Side-chain replacements in a minibinder against a Planctomycetota protein

The target was a Planctomycetota protein containing a mycothiol-dependent maleylpyruvate isomerase metal-binding domain, and the binder was a 63-residue miniprotein. All structures and binding changes described here were computed, not observed in experiments.

Target sequence: MNVRDALLQRFNERVMRMRAALDRFDDPAAERERVGPKWNVRDLVGHFVFWDTEAAERMPEIAGGRKPPDYDFDRVNDEVFRKYRRMSYVMLVPQLRAAEEKLAAAIRAVPAELLIDSPVRTWVDEAAIEHYDRHWPGLKAAVDRLPAS

Starting binder sequence: MSYILLFQTKADVARIKKLYKEVTGEEVSDEGVYFAKKELMEIFDALGIDFWEAVDRIELEDE

The predicted pose of the binder on its target:
């Protein structure tokens, strides 16, 4: 298995883990259950809609040698939170599915040799792997608070 | 060289630095946080402890 296929497998595992968790929620539950001090489950979905899309769009630029944007993550996250908080969970989940597919396609489009000790490799590691792991404990805790099915 | 720290808030950076000191006894600058994070992730994986759960439990002065 080449490095790109291995990365895609690791990303797909995180996508499937998140999908299984999100399938446990309807609109009322996603608005009620928190994943952290500020965000509920719906807010987390909006957060991933934005960042998966952004990560996918920057991927070919970074693969081509452009430096990643110098984000203020606290400021951008707050702006994203304010924007997406006004949208329903039911409307956001399909957008997340589309963003996940876009990111997978962006990774697939990178030649595998460019994914060895490179800026685009770090971009994939951070955006598609680490970012999902970062938010998993809060989402898992929210799932664990739901009634047993 | 691909050692950029992405997708981490200032609070996450501060917690990672504090966690690194608690685990290793070593201070780390902002420039070293990426590698400190990777080292801690390996340590916590070997211990069967979720790294981000450990980070979330770190208390900051202004938290």
């Amino acid at each position: 298995m080449n490095v790109r296929d291995a990365l895609l497998q690791r990303f797909n595992e995180r996508v499937m883990r998140m999908r299984a968790a999100l399938d446990r929620f309807d609109d009322p539950a996603a608005e009620r259950e928190r994943v952290g001090p500020k965000w509920n489950v719906r807010d987390l979905v909006g957060h991933f809609v934005f960042w998966d899309t952004e990560a996918a769009e920057r991927m070919p630029e970074i693969a081509g040698g452009r430096k990643p944007p110098d984000y203020d993550f606290d400021r951008v996250n707050d702006e994203v939170f304010r924007k997406y908080r006004r949208m329903s969970y039911v409307m956001l989940v399909p957008q997340l599915r589309a963003a996940e597919e876009k990111l997978a396609a962006a990774i697939r489009a990178v030649p595998a040799e460019l994914l060895i000790d490179s800026p685009v490799r770090t971009w994939v590691d951070e955006a598609a792997i680490e970012h999902y792991d970062r938010h998993w404990p809060g989402l898992k805790a929210a799932v664990d608070r739901l009634p047993a099915s | 060289m691909s050692y950029i720290l992405l997708f981490q808030t200032k609070a996450d950076v501060a917690r990672i630095k504090k966690l690194y000191k608690e685990v290793t006894g070593e201070e780390v600058s902002d420039e070293g946080v990426y590698f400190a994070k990777k080292e801690l992730m390996e340590i916590f994986d070997a211990l069967g402890i979720d790294f981000w759960e450990a980070v979330d439990r770190i208390e900051l002065e202004d938290e």

The target's site was largely helical. It included an aromatic group, W51, F73, W123 and H131, and a charged stretch, E126, E130, D133 and R134, followed by P137. Each variant was compared with the parent sequence, the best design up to that point. Replacements always refer to binder residues.

The first variant was D12->F/M41->D. In the binder, D12 on helix 1 formed a salt bridge with target R134, and M41 on helix 2 lay against target E130. Predicted binding after the replacements was weaker. No reliable complex emerged, but losing an ion pair and putting an acid beside E130 were both plausible costs.

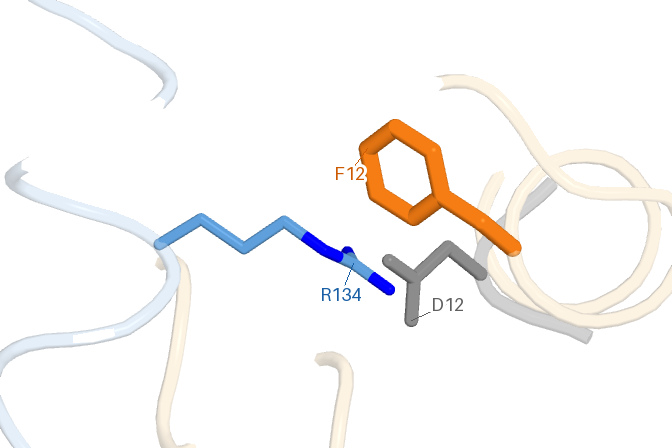
D12->F beside target R134, with the old side chain in gray, the new one in orange and target residues in blue. Throughout, dashed lines are the polar contacts of just the one model drawn; the text goes by what most predictions agree on, which may be fewer bonds.

K37->E/K38->F replaced two lysines on helix 2. Both paired with target E126, and K38 also with E130. This sequence was predicted to bind far more loosely, and its position on the target was uncertain. Exchanging two positive charges for an acid and a ring probably suited this acidic surface poorly.

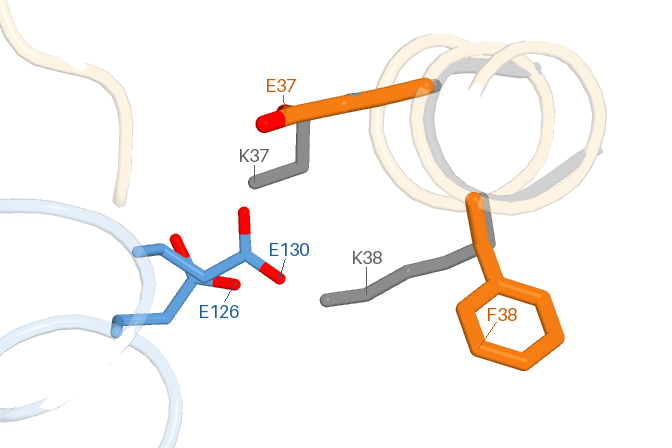
K37->E/K38->F, laid onto the earlier design's pose, with target E126 and E130.

Y34->H altered a helix 2 residue that only grazed target T122 and E126. The prediction left the binder about as potent as the parent sequence, which was retained. Histidine still brushed E126, while binder K38 lost its bridge to E126 and M41 its contact with E130. None of these changes seemed to matter much.

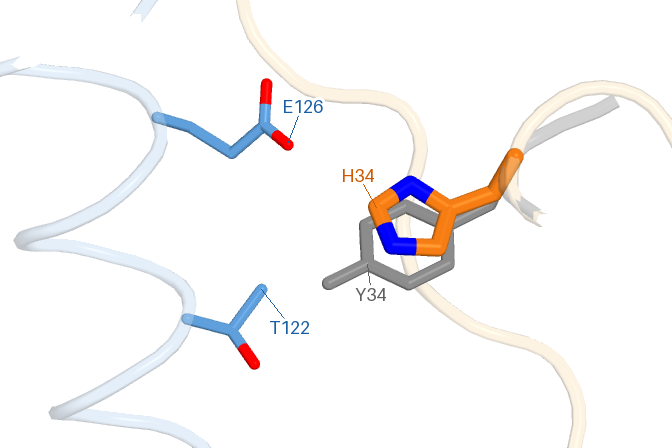
Y34->H with target T122 and E126.

Q8->M lay in the binder's N-terminal loop, where glutamine lightly touched target F73 and E126. According to the prediction, it made the binder better at holding the target, and the variant became the parent sequence. Methionine only skimmed F73, binder D12 no longer packed against R134, and K38 lost its bridge to E130, so the contacts did not explain the gain.

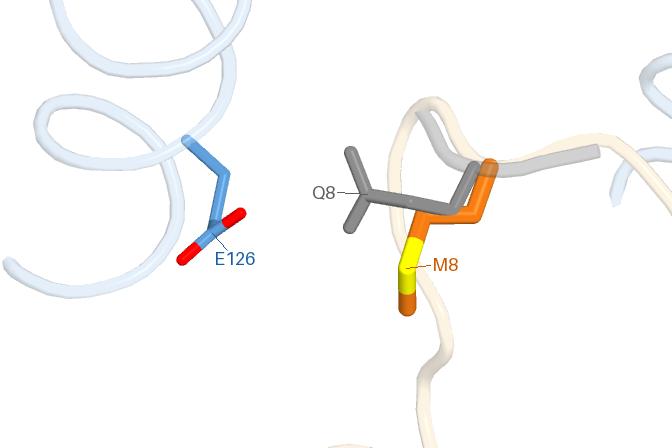
Q8->M with target E126.

In F7->Y/K37->G, the loop phenylalanine had nestled among target W51, F73, W123, E126, A127 and H131, and the lysine had paired with E126. Predicted binding was much weaker, with no dependable placement. A hydroxyl in a largely hydrophobic pocket, a lost salt bridge or a helix loosened by glycine could each have contributed.

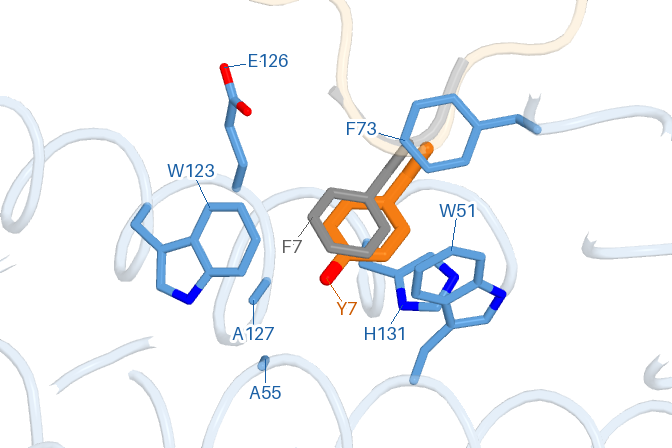
F7->Y among target W51, A55, F73, W123, E126, A127 and H131.

I4->K/M41->R replaced a loop isoleucine with no persistent target contact and the methionine resting on target E130. The resulting sequence bound more tightly in the model and became the parent. K4 formed a salt bridge with target D70, and R41 bridged to E130 and D133, although it approached the positive R14 and binder K38 lost its pairing with E126. Better charge matching probably helped, but neither replacement was tested alone.

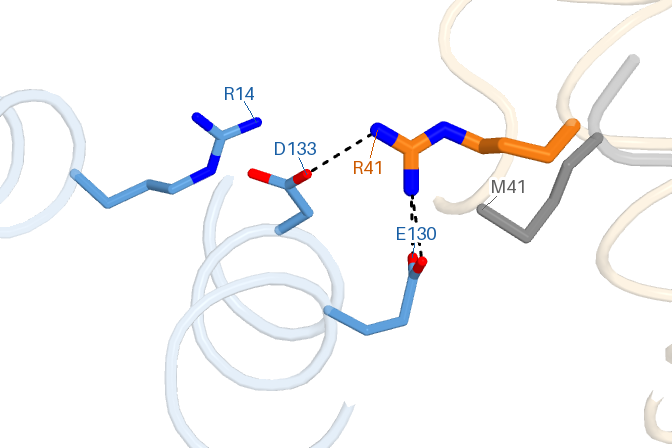
M41->R with target R14, E130 and D133.

D12->M replaced the aspartate paired with target R134. The variant was predicted to be less potent than the parent sequence. Methionine lay against R134, and binder Y3 gained contact with T122, but packing apparently could not make up for the ion pair.

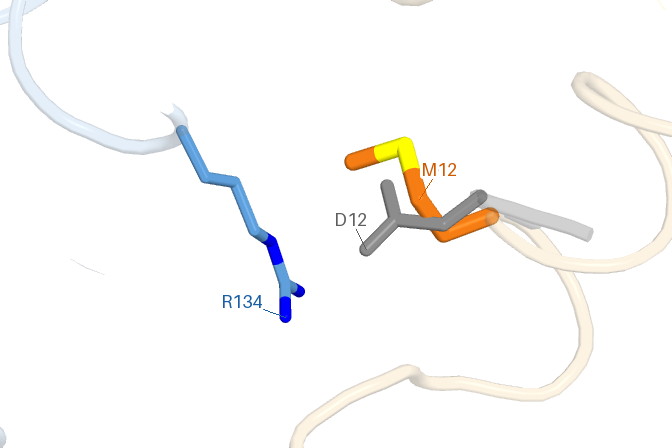
D12->M with target R134.

K4->Y/D12->Y exchanged the partners of target D70 and R134 for tyrosines. By the prediction, this made the binder far worse at holding the target. Y4 rested on T122 and Y12 on R134, with neither salt bridge surviving. Binder D56 also lost its bridge to R134, F7 its packing on F73, and W52 its packing on E130, suggesting a disturbance across the interface.

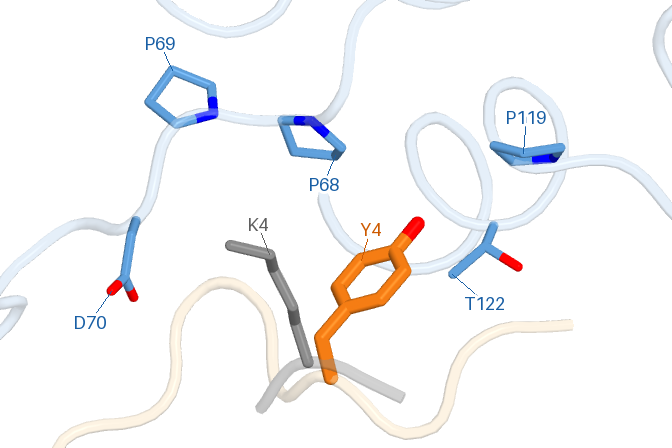
K4->Y with target P68, P69, D70, P119 and T122.

F7->M/R41->K changed the phenylalanine in the aromatic pocket and the arginine bridging target E130 and D133. Computed binding was weaker. K41 kept both bridges and was no longer close to R14, whereas M7 retained W51, F73, A127 and H131 but lost W123 and E126. Poorer filling of the pocket was the likelier cause, though it was not isolated.

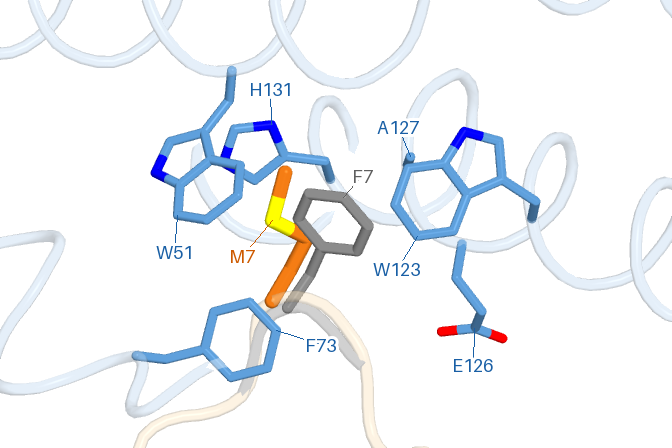
F7->M among target W51, F73, W123, E126, A127 and H131.

L5->A/W52->Y replaced a loop leucine at the edge of target F73 and a helix 3 tryptophan that hydrogen-bonded to E130 and covered E130, D133, R134 and P137. This sequence was predicted to bind more tightly and became the parent. A5 still grazed F73, and Y52 kept the hydrogen bond and the packing on all but E130. Such similar contacts gave no clear reason for the gain.

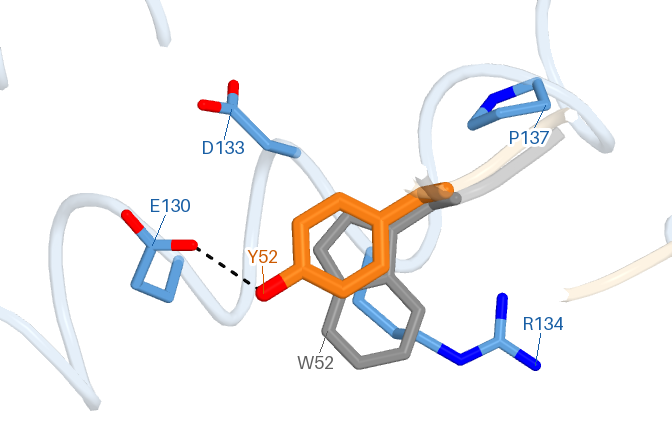
W52->Y with target E130, D133, R134 and P137.

Y52->F removed the hydroxyl from the tyrosine that hydrogen-bonded to target E130. The model rendered this binder less potent than the parent sequence. The ring still covered D133, R134 and P137, and binder K37 gained a bridge to E130, but the hydrogen bond was gone. Position 52 therefore appeared to benefit from a donor, which tyrosine and tryptophan both supplied.

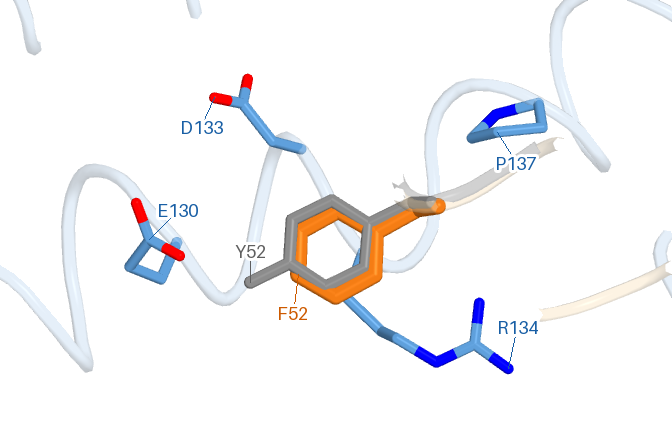
Y52->F with target E130, D133, R134 and P137.

M1->I/M8->W replaced two loop methionines, one resting on target P119 and the other skimming F73. According to the prediction, the binder became much worse at holding the target. I1 still met P119, and W8 lightly touched F73 and E126, leaving so large a loss unexplained.

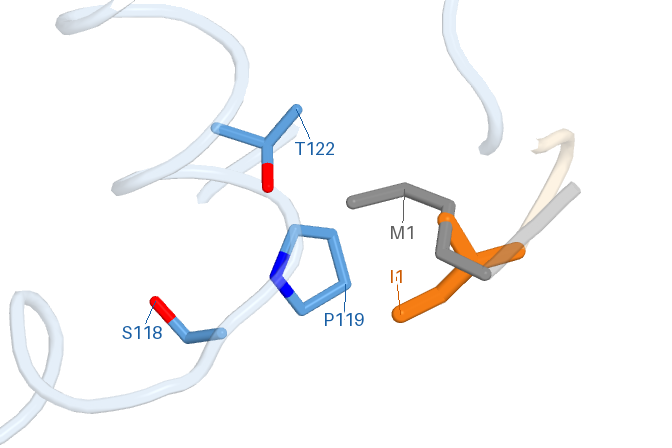
M1->I with target S118, P119 and T122.

K37->A/Y52->W changed the lysine paired with target E126 and the tyrosine bonded to E130. Predicted binding was far weaker, and no trustworthy complex was obtained. Since tryptophan had served at position 52 in earlier parents, suspicion fell mainly on the loss of K37.

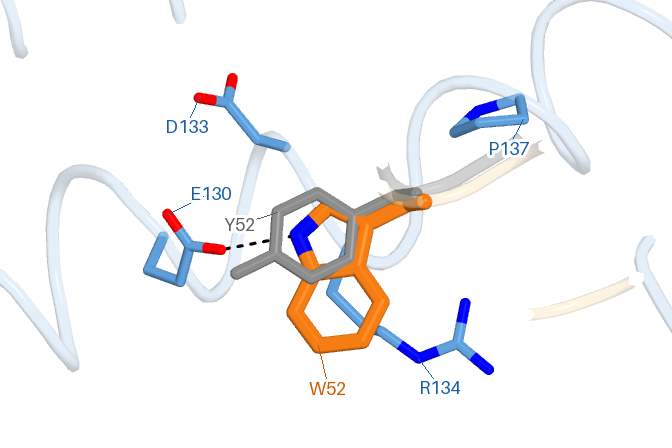
Y52->W with target E130, D133, R134 and P137.

F7->R/D50->N replaced the pocket phenylalanine and a loop aspartate that made only glancing contact with target P137. The sequence bound far more loosely in the model and had no well-defined placement. Putting a charge into the aromatic pocket was probably the greater cost.

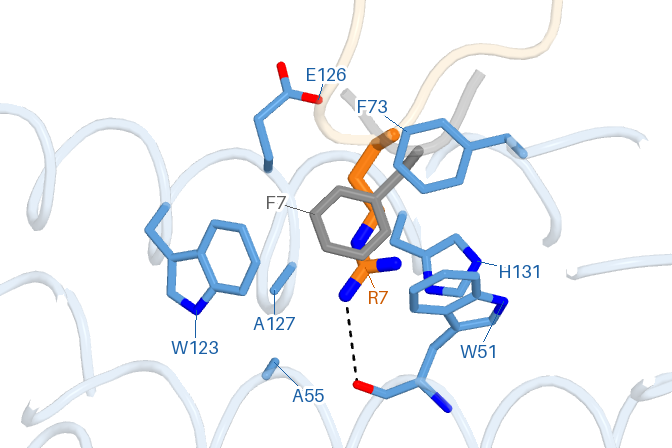
F7->R among target W51, A55, F73, W123, E126, A127 and H131.

F7->N changed only the pocket phenylalanine. It was predicted to leave the binder far less potent than the parent sequence. Asparagine still touched target W51, F73 and H131 and hydrogen-bonded to N77, but it lost W123, E126 and A127, and binder K10 ceased to pack on D74. A small polar side chain apparently could not stand in for the ring, even with a new hydrogen bond.

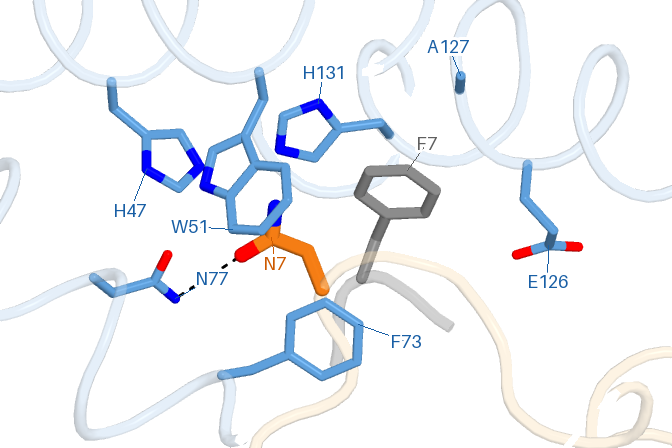
F7->N with target H47, W51, F73, N77, E126, A127 and H131.

L6->F/M8->L replaced the loop leucine lying on target W123 and E126 and the methionine bordering F73. According to the prediction, the binder was about as good at holding the target as before, and the parent sequence was kept. F6 added contacts with P68 and F73 and a backbone hydrogen bond to E126, while L8 grazed F73 and R134. The extra contacts brought no net benefit.

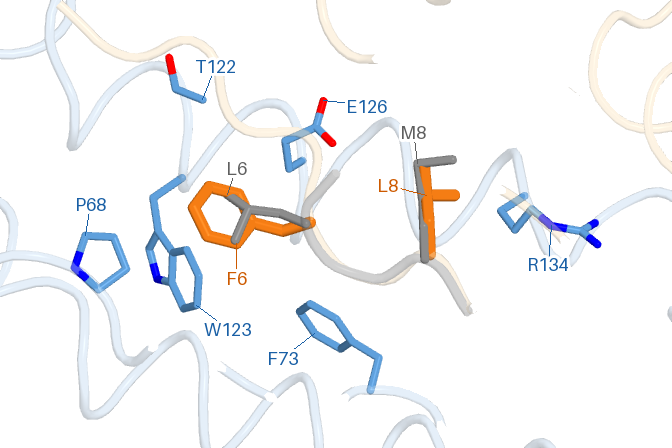
L6->F/M8->L with target P68, F73, T122, W123, E126 and R134.

M1->E/Y52->W altered the methionine on target P119 and the tyrosine bonded to E130. Computed binding was about the same, so the parent sequence stayed. E1 found no lasting partner. W52 kept the hydrogen bond and covered E130, D133 and R134, and binder K37 gained packing on E130. Tryptophan thus seemed acceptable here, pointing again to K37->A as the cost in K37->A/Y52->W.

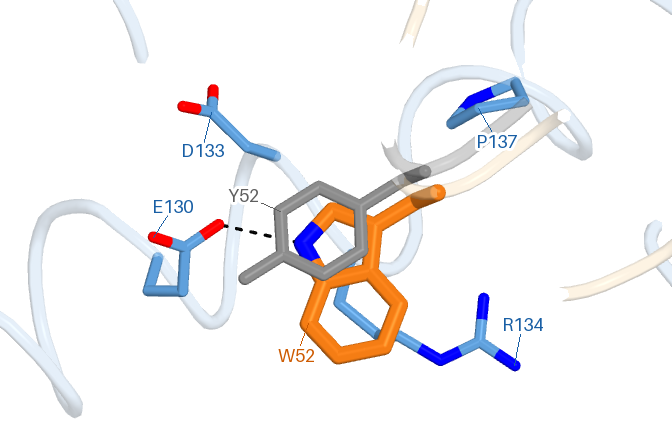
Y52->W with target E130, D133, R134 and P137.

L6->Y/F7->Y put tyrosines in place of the leucine on target W123 and E126 and the neighboring pocket phenylalanine. This sequence was predicted to bind far more loosely and could not be placed reliably. Both variants containing Y7 had fared this way, suggesting that the pocket disfavored the hydroxyl, although each carried a second replacement.

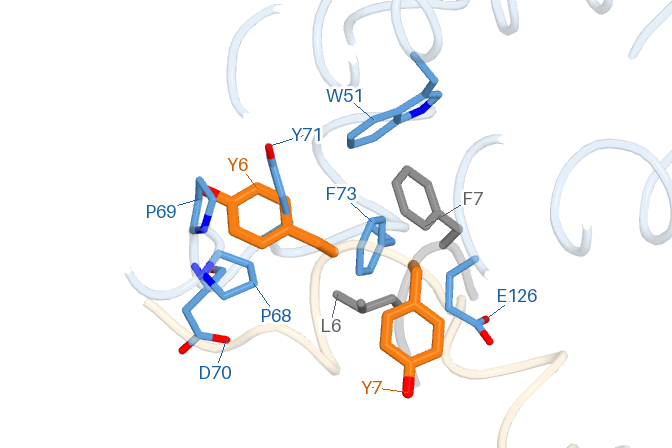
L6->Y/F7->Y, laid onto the earlier design's pose, with target W51, P68, P69, D70, Y71, F73 and E126.

L6->N/E53->Q replaced the same leucine and a helix 3 glutamate resting on target P137. The binder was predicted to be less potent than the parent sequence. N6 touched F73, W123 and E126 and made a backbone hydrogen bond to E126, while Q53 stayed on P137. A polar side chain may have suited the aromatic surface less well, though the lost charge at position 53 could also have mattered.

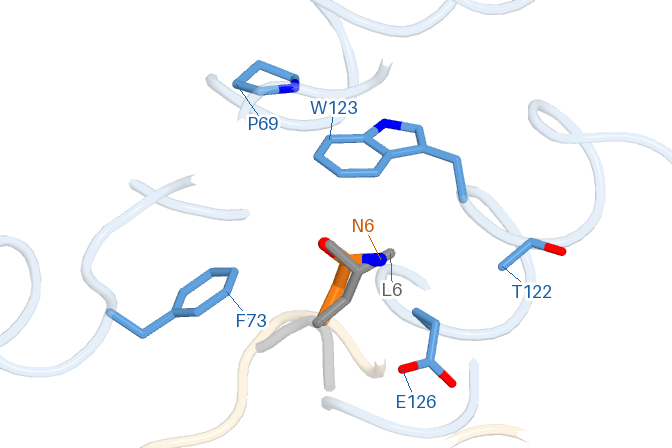
L6->N with target P69, F73, T122, W123 and E126.

The best design carried I4->K/L5->A/Q8->M/M41->R/W52->Y. Its predicted binding was far stronger than that of the starting binder, and its interface was modelled with confidence.

Final binder sequence: MSYKALFMTKADVARIKKLYKEVTGEEVSDEGVYFAKKELREIFDALGIDFYEAVDRIELEDE

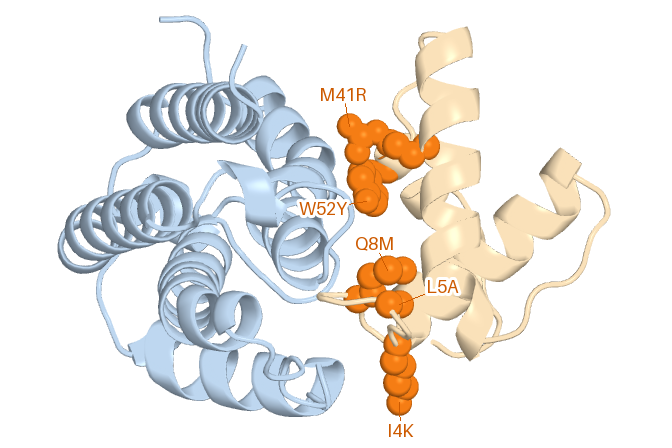
The final complex, with the target in pale blue, the binder in pale orange and side chains that differ from the start as orange spheres.

Overall, the predictions favored a hydrophobic anchor supported by matched charges. Binder position 7 called for phenylalanine among target W51, F73, W123, A127 and H131, with leucine or possibly phenylalanine beside it at position 6. Target E126, E130 and D133 were best met by positive residues on helix 2, namely K37 and R41, and target R134 by the binder's D12, joined by D56. Position 52 favored an aromatic side chain able to donate a hydrogen bond to E130. M8, K4 and A5 accompanied predicted gains, but their roles were less clear, and the K4 bridge to target D70 was not a steady feature of the final complex. The changes to avoid were polar, charged or flexible substitutes for F7, loss of the charge at position 12 or 37, and a ring without a donor at position 52.